The target is a tail completion protein: MTLNQIISTIQSASESHKQVNKFIVGELDFTEENLKYYPLIWLVPNGFNFDTEGKKVTYNFMLMVLDRHFESQTNMIEVLSDTALILQDIITLCKRNTYQDDVFFSVNGNAEAIMDNKADILAGYGVEINVEVPYSESYCDIPL

The starting binder is a nanobody, numbered sequentially along its chain: EVQLVESGGGLVQAGGSLRLSCVASGINASLFFAAWYRQPPGNERDWVATIVSRYTFYADSVKGRFTVSRDNAKNTLYLQMNSLEPEDTATYYCWDARRLIWGQGTLVTVSS

The predicted pose of the binder on its target:
């Protein structure tokens, strides 16, 4: 499974969620047009590593779920609760959609709250995820 | 109405450093969800760095050399630029991604 296929898997899981309005990936999607829609899922690729002994490649991402709350902040806990559930649902869908593919989604550390202490109306959760895939050593697939 | 004003640009030799500032003013001004972009001469505007809450993200071309930070008390976003290269020559823009507003930009010129 390539990086593009991993991103497409996360995108499909995110867009299948009834509460998700927008999914964006990295810098190319960070545009004025896309940032008008909430709840927003933002996936940021963050490199990869090889484990040649274990024959694995691990791709790293930051996954964020962002939504808006009232200026009074009276619904901030509700927004945090909803975005936390959306984040968990997306990870669950990713794991279920790849169960038989030797692809392993894992969470690295805690999901952390995203909050502004000013009257800004944006809140949510972010977490690091790792996606482990088999490292193919197939000589026939190398474009020589 | 929120307004963004960048400052700190100028001429610097390769290997040098600059610190850019972006001050947000107006009622409920904040730079909680904000970014730096740059426009090299004759080219399109390119993403440089983003801050959302305490999370920071960088374009590969600047990772390890540039640092974005925010001072909430001053409503100011900073871009610390180290190990500057001629390819970093551009007009640098501050962007409030929540309100979808841009500053006027500050010119950075890196000479060989």
């Amino acid at each position: 499974m390539t990086l593009n296929q991993i991103i497409s898997t996360i995108q499909s899981a995110s867009e299948s969620h009834k509460q998700v309005n927008k999914f964006i990936v990295g810098e190319l999607d960070f545009t004025e047009e896309n940032l008008k829609y909430y709840p927003l899922i933002w996936l940021v690729p963050n490199g990869f590593n090889f484990d040649t002994e274990g024959k694995k490649v691990t791709y790293n991402f930051m996954l964020m779920v962002l939504d808006r709350h009232f200026e009074s902040q009276t619904n901030m806990i509700e927004v945090l609760s909803d975005t936390a559930l959306i984040l968990q649902d997306i990870i669950t869908l990713c794991k279920r959609n790849t169960y038989q593919d030797d692809v392993f989604f894992s969470v690295n550390g805690n999901a952390e709250a995203i909050m502004d202490n000013k009257a800004d109306i944006l809140a949510g959760y972010g977490v690091e995820i790792n996606v482990e895939v088999p490292y193919s050593e197939s000589y026939c697939d190398i474009p020589l | 109405e929120v307004q963004l004003v960048e400052s700190g640009g100028g001429l610097v030799q390769a290997g040098g450093s600059l610190r850019l500032s972006c001050v947000a003013s107006g009622i409920n001004a904040s730079l909680f969800f904000a970014a730096w972009y740059r426009q090299p001469p004759g080219n399109e505007r390119d993403w440089v760095a983003t801050i959302v809450s305490r999370y920071t993200f960088y374009a590969d071309s600047v990772k390890g050399r540039f640092t974005v930070s925010r001072d909430n008390a001053k409503n100011t976003l900073y871009l610390q630029m180290n190990s500057l290269e001629p390819e970093d020559t551009a007009t640098y823009y501050c962007w409030d991604a929540r309100r979808l507003i841009w500053g006027q930009g500050t010119l950075v010129t890196v000479s060989s």

All structures and binding effects described here are computed rather than measured.

Modeling suggests that, with isoleucine in place of Thr50 in CDR2, the binder gains a great deal of affinity. The threonine lies against the target's Phe30 and Trp42, and isoleucine keeps both partners while also reaching Glu27. Both side chains branch at the beta carbon, so the gain probably comes from keeping that shape while offering the aromatic rings more hydrocarbon and no hydroxyl. This variant becomes the baseline, the best design so far, on which the next swap is made and judged.

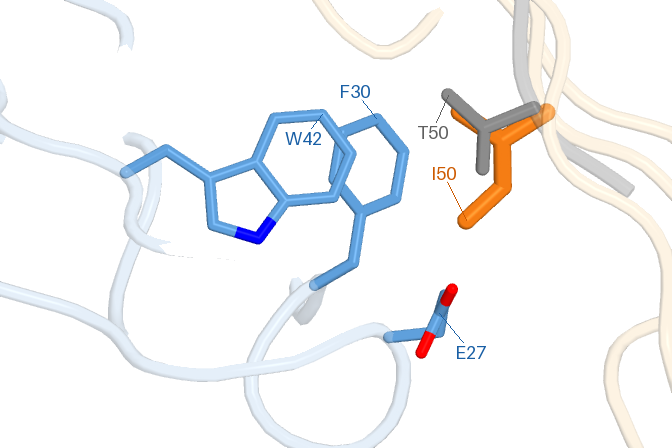
Isoleucine (orange) in place of binder Thr50 (gray), with target Glu27, Phe30 and Trp42 (blue). Each close-up shows one of several predicted models, with close polar atoms joined by dashes; a bond that most other predictions lack is treated as absent in the text.

Leucine in place of Ile50 likely disfavors complex formation strongly. Leucine still meets target Phe30 and Trp42 but misses Glu27. Other contacts rearrange, and binder Phe33 and Tyr37 both lose their hold on target Phe30. Since the two side chains are isomers, the position of the branch appears to matter beyond hydrophobicity alone. Ile50 stays.

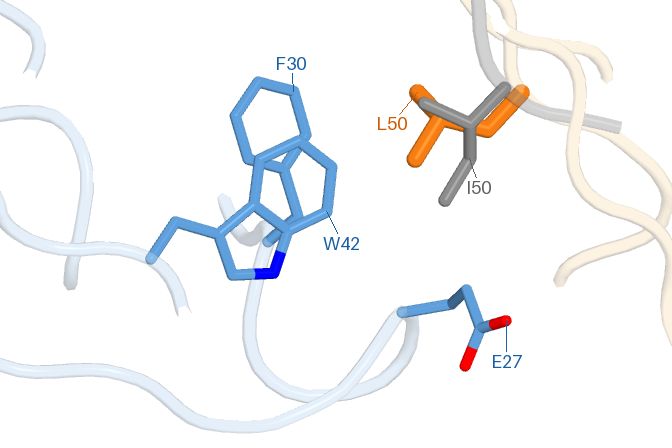
Leucine in place of binder Ile50, with target Glu27, Phe30 and Trp42.

According to the prediction, the variant with isoleucine in place of Phe32 in CDR1 binds better than the baseline. The phenylalanine touches target Ile114, Met115, Asp116 and Leu122, whereas isoleucine in this model touches only Met115 and Asp116. However, binder Val52 now reaches target Ile114, and binder Arg98 rests against target Arg68. The smaller side chain may let neighboring loops settle more closely. Ile32 is carried forward.

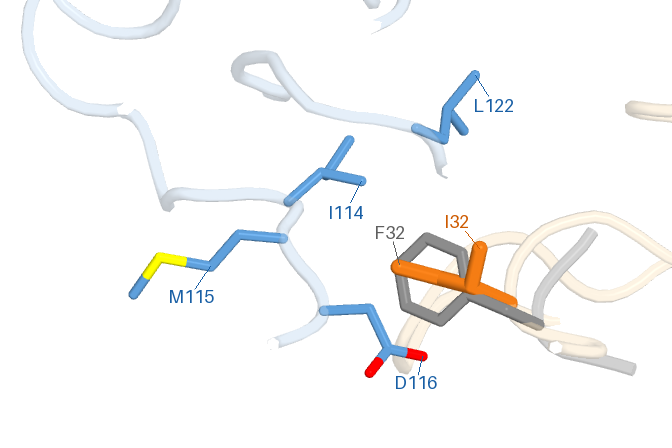
Isoleucine in place of binder Phe32, with target Ile114, Met115, Asp116 and Leu122.

With leucine in place of Ile32, modeling suggests a large loss of affinity. Leucine has the same target partners, Met115 and Asp116, so the direct contacts do not explain the result. Next door, binder Phe33 trades target Phe30 and Leu35 for Ile114, which hints that the side chain's shape at position 32 helps orient its neighbor. The baseline keeps Ile32.

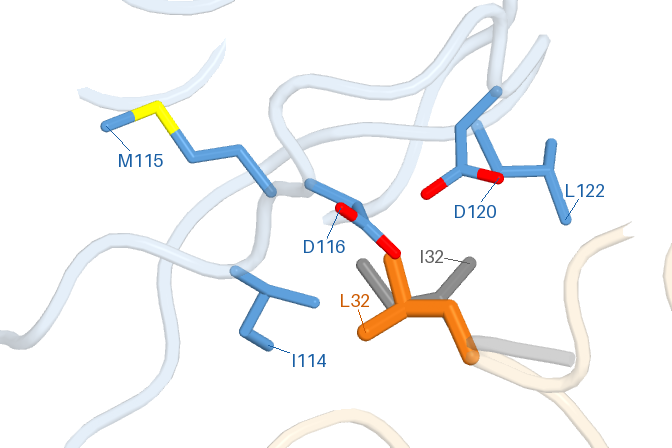
Leucine in place of binder Ile32, with target Ile114, Met115, Asp116, Asp120 and Leu122.

Serine in place of Arg98 in CDR3 likely leaves complex formation about the same. The arginine forms a salt bridge with target Asp120 but also sits beside the positive charge of target Arg68. Serine gives up both the attraction and the repulsion, makes a backbone hydrogen bond with Arg68 and touches target Ile121. These changes plausibly cancel, and Arg98 is retained.

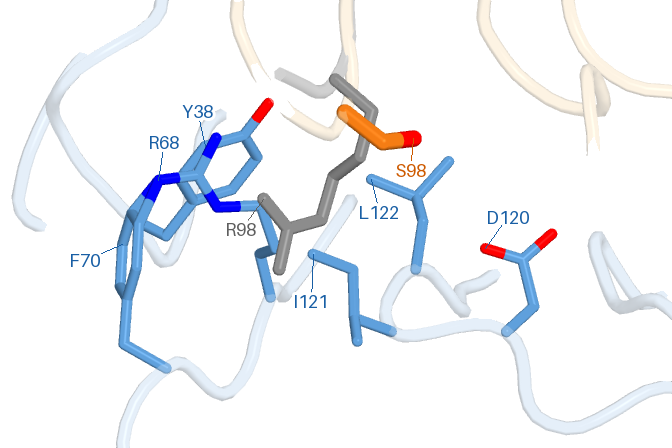
Serine in place of binder Arg98, with target residues including Arg68, Asp120 and Ile121.

The variant with valine in place of Ala97 in CDR3 is predicted to bind better than the baseline. Alanine reaches only target Phe30, while valine spans Phe30 and Leu35, probably filling this nonpolar patch more fully. Binder Arg99 gains contact with target Ile121, and binder Trp102 forms a hydrogen bond to target Glu32. In exchange, binder Phe33 leaves Leu35, and binder Tyr37 loses its hydrogen bond to the Phe30 backbone. Val97 joins the baseline.

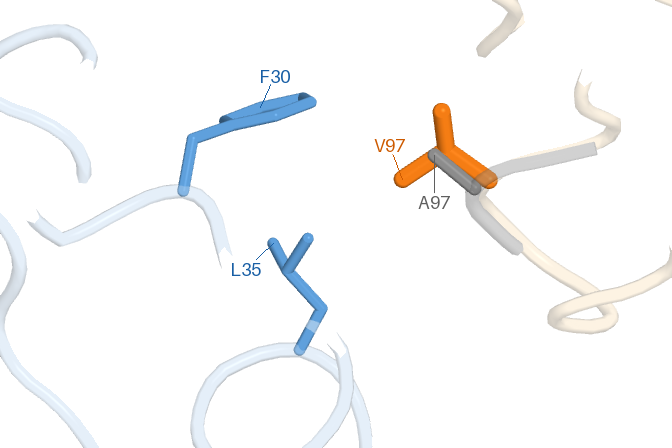
Valine in place of binder Ala97, with target Phe30 and Leu35.

Modeling suggests that, with tyrosine in place of Phe57 in CDR2, the binder loses much of its affinity. Either ring lies against target Trp42, Val44 and Met64. The added hydroxyl may be costly to bury on this nonpolar surface, and binder Tyr55 and Arg98 also lose hydrogen bonds to the target backbone, at Gly126 and Ile121 respectively. Phe57 remains.

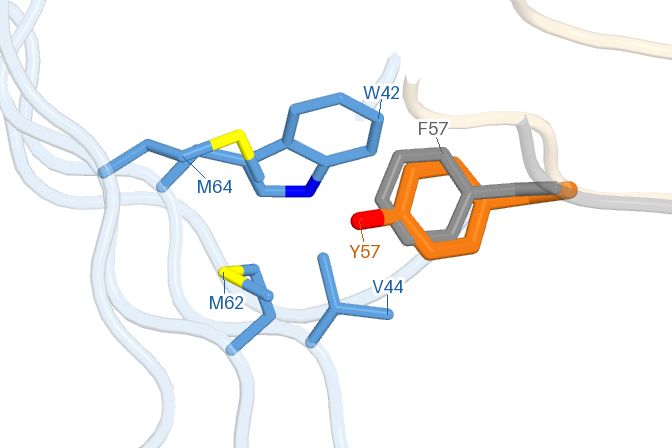
Tyrosine in place of binder Phe57, with target Trp42, Val44, Met62 and Met64.

Glycine in place of Leu100 in CDR3 is expected to disfavor complex formation strongly. The leucine rests against target Glu32 and Lys36, charged residues whose hydrocarbon stems can support nonpolar packing. Glycine only grazes Glu32. Lost packing and a more flexible loop could both contribute, and Leu100 is kept.

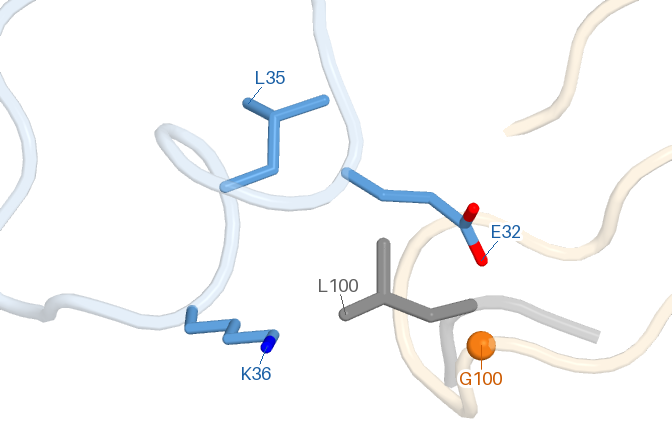
Glycine in place of binder Leu100, with target Glu32, Leu35 and Lys36.

According to the prediction, the variant with leucine in place of Phe57 binds worse than the baseline. Leucine holds on to target Trp42 and Val44 but falls short of Met64. The penalty is milder than for tyrosine, suggesting that this patch tolerates a smaller nonpolar group more readily than an added hydroxyl. Phenylalanine, which is both long enough and nonpolar, stays.

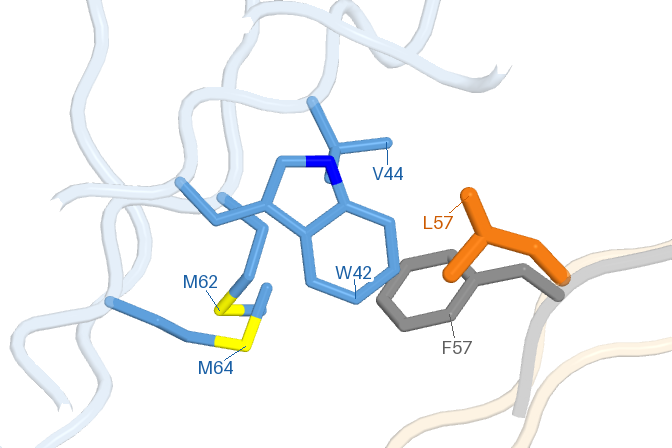
Leucine in place of binder Phe57, with target Trp42, Val44, Met62 and Met64.

With methionine in place of Phe33 in CDR1, the modeled affinity falls sharply. Both residues contact target Phe30, Leu66 and Leu122, but nearby packing thins: binder Ile32, which touches Leu122 in the current baseline, loses it, and binder Val52 loses Leu66. A rigid, flat ring may organize this cluster better than a flexible chain can. Phe33 is retained.

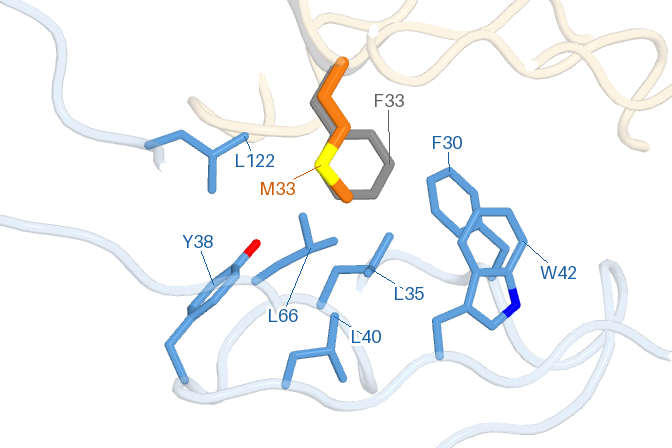
Methionine in place of binder Phe33, with target residues including Phe30, Leu66 and Leu122.

Threonine in place of Tyr55 in CDR2 likely disfavors complex formation by a wide margin. The tyrosine lies across target Met62, Ile114 and Gly126 and forms hydrogen bonds to Glu112 and the Gly126 backbone. Threonine makes no lasting contact, and the binder shifts on the target. Although it too carries a hydroxyl, it is presumably too short to do either the packing or the bonding. The baseline keeps Tyr55.

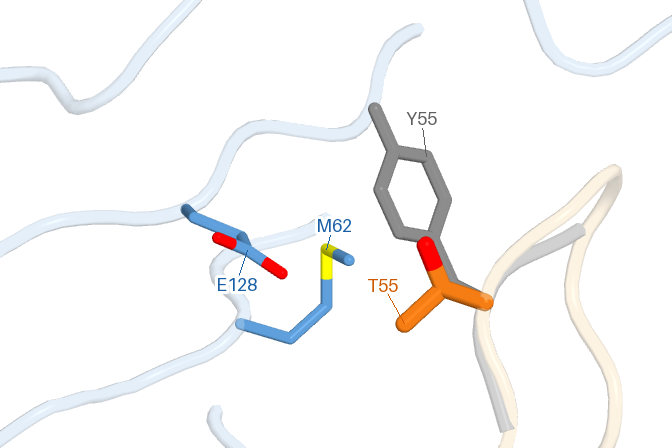
Threonine in place of binder Tyr55, with the old binder laid onto the new pose and target Met62 and Glu128 shown.

The variant with tyrosine in place of Trp95 in CDR3 is predicted to bind far worse than the baseline. Tryptophan covers target Phe30, Glu32 and Leu35, whereas tyrosine merely brushes Glu32. An aromatic ring alone seems insufficient here, and the breadth of the indole is probably needed to span the patch. Trp95 stays.

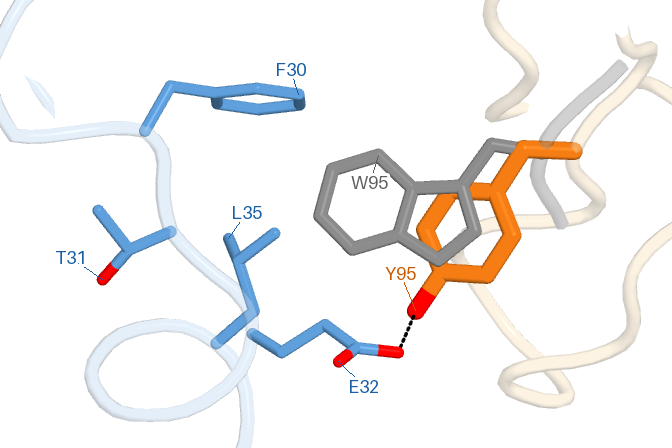
Tyrosine in place of binder Trp95, with target Phe30, Thr31, Glu32 and Leu35.

Modeling suggests that, with lysine in place of Ile32, the binder loses a great deal of affinity. In the current baseline, the isoleucine sits among target Ile114, Met115, Asp116 and Leu122. The variant cannot be placed reliably on the target, so its contacts are unknown. Burying a charge among mostly nonpolar residues may cost more than any pairing with Asp116 could repay. Ile32 remains.

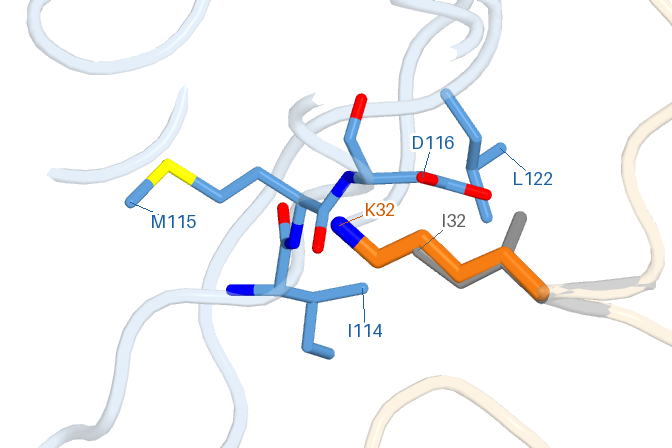
Lysine in place of binder Ile32, laid onto the baseline pose, with target Ile114, Met115, Asp116 and Leu122.

Lysine in place of Arg99 in CDR3 likely works strongly against complex formation. Arginine leans on target Ile121, while lysine instead forms a salt bridge with target Asp120. Binder Ser30 also loses Ile121, and binder Arg98 no longer packs against target Arg68. The charge is unchanged, so the lost packing apparently outweighs the new ion pair. Arg99 is kept.

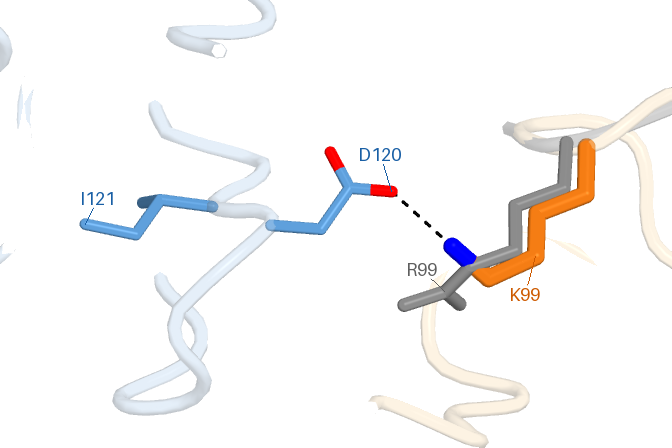
Lysine in place of binder Arg99, with target Asp120 and Ile121.

According to the prediction, the variant with phenylalanine in place of Ser53 in CDR2 binds much worse than the baseline. Like serine, the ring touches only target Ile114, but the binder shifts, and its Ile32 comes away from target Met115 and Leu122. There is probably too little room for so large a group, even beside a nonpolar partner. Ser53 stays.

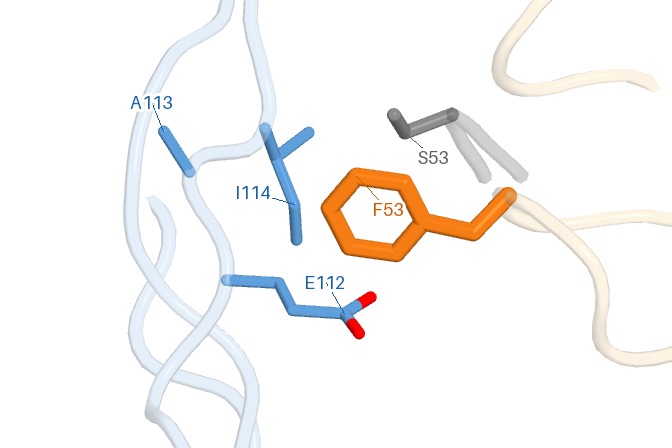
Phenylalanine in place of binder Ser53, with target Glu112, Ala113 and Ile114.

With tryptophan in place of Ser30 in CDR1, modeling points to a large drop in affinity. Serine forms a hydrogen bond to target Asp116 and touches Ile121. Tryptophan lies against target Asp116 and Lys118 without that bond, and binder Arg98 and Arg99 lose interactions with Ile121. Added bulk seems a poor substitute for a well-placed hydroxyl, and Ser30 is retained.

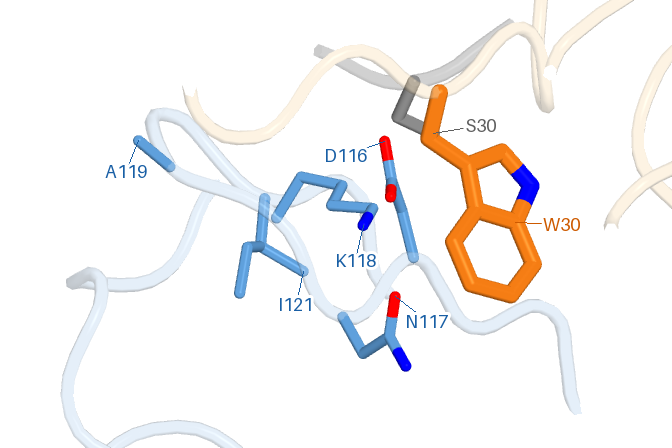
Tryptophan in place of binder Ser30, with target residues including Asp116, Lys118 and Ile121.

Glycine in place of Val52 in CDR2 likely disfavors complex formation greatly. Valine bridges target Leu66 and Ile114. The variant yields no trustworthy arrangement of the complex, so any explanation is tentative, but removing the side chain could leave a cavity and loosen the loop. Val52 remains.

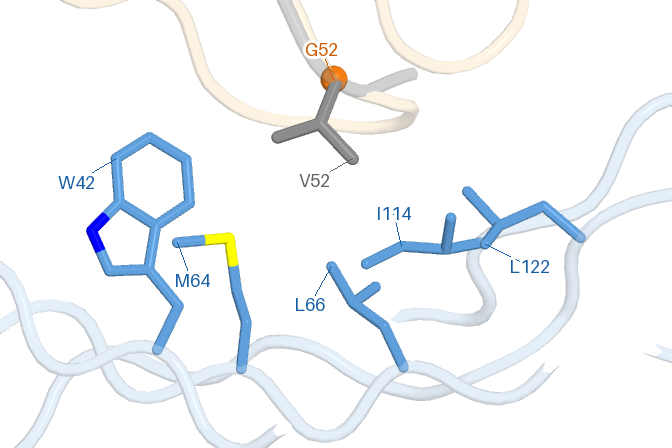
Glycine in place of binder Val52, laid onto the baseline pose, with target Trp42, Met64, Leu66, Ile114 and Leu122.

The best design overall carries isoleucine in place of Phe32, isoleucine in place of Thr50 and valine in place of Ala97. It is predicted to bind far better than the starting nanobody, through an interface that is modeled with confidence.

Its sequence is: EVQLVESGGGLVQAGGSLRLSCVASGINASLIFAAWYRQPPGNERDWVAIIVSRYTFYADSVKGRFTVSRDNAKNTLYLQMNSLEPEDTATYYCWDVRRLIWGQGTLVTVSS

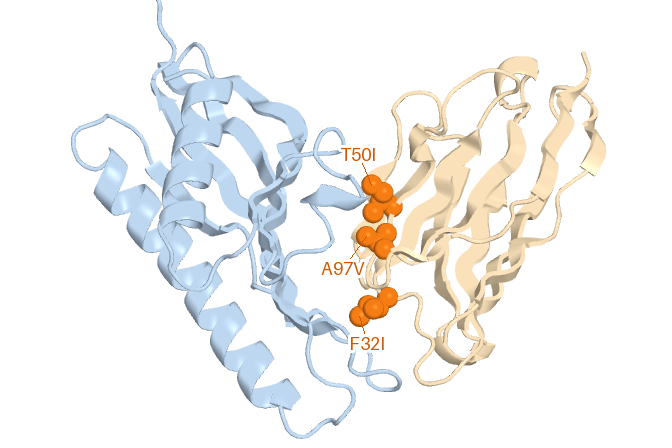
The final complex, with the target in pale blue, the binder in pale orange and the side chains that differ from the start as orange spheres.

Against this target, the predictions favor closely fitted nonpolar side chains on the surface formed by its Phe30, Leu35, Trp42, Met64, Leu66, Ile114 and Leu122. On the binder, that means beta-branched residues at Ile32, Ile50, Val52 and Val97, plain aromatic rings at Phe33 and Phe57, and a broad indole at Trp95. They also favor binder Tyr55, which combines packing with hydrogen bonds to target Glu112 and Gly126, and small residues at Ser30 and Ser53, the former bonding to target Asp116. In CDR3, Arg99 and Leu100 appear to supply useful packing, while position 98 accepts either arginine or serine.

The predictions disfavor leucine at binder positions 32 and 50, a charge like lysine's at 32, a hydroxyl on the ring at 57, bulky rings at 30 and 53, and shrinking the side chains at 52, 55, 57, 95 or 100. A new polar contact is not enough by itself: the hydrogen bond from binder Tyr37 to the backbone of target Phe30 returns in several variants predicted to bind far worse. Keeping the shape of the surrounding packing appears to matter more.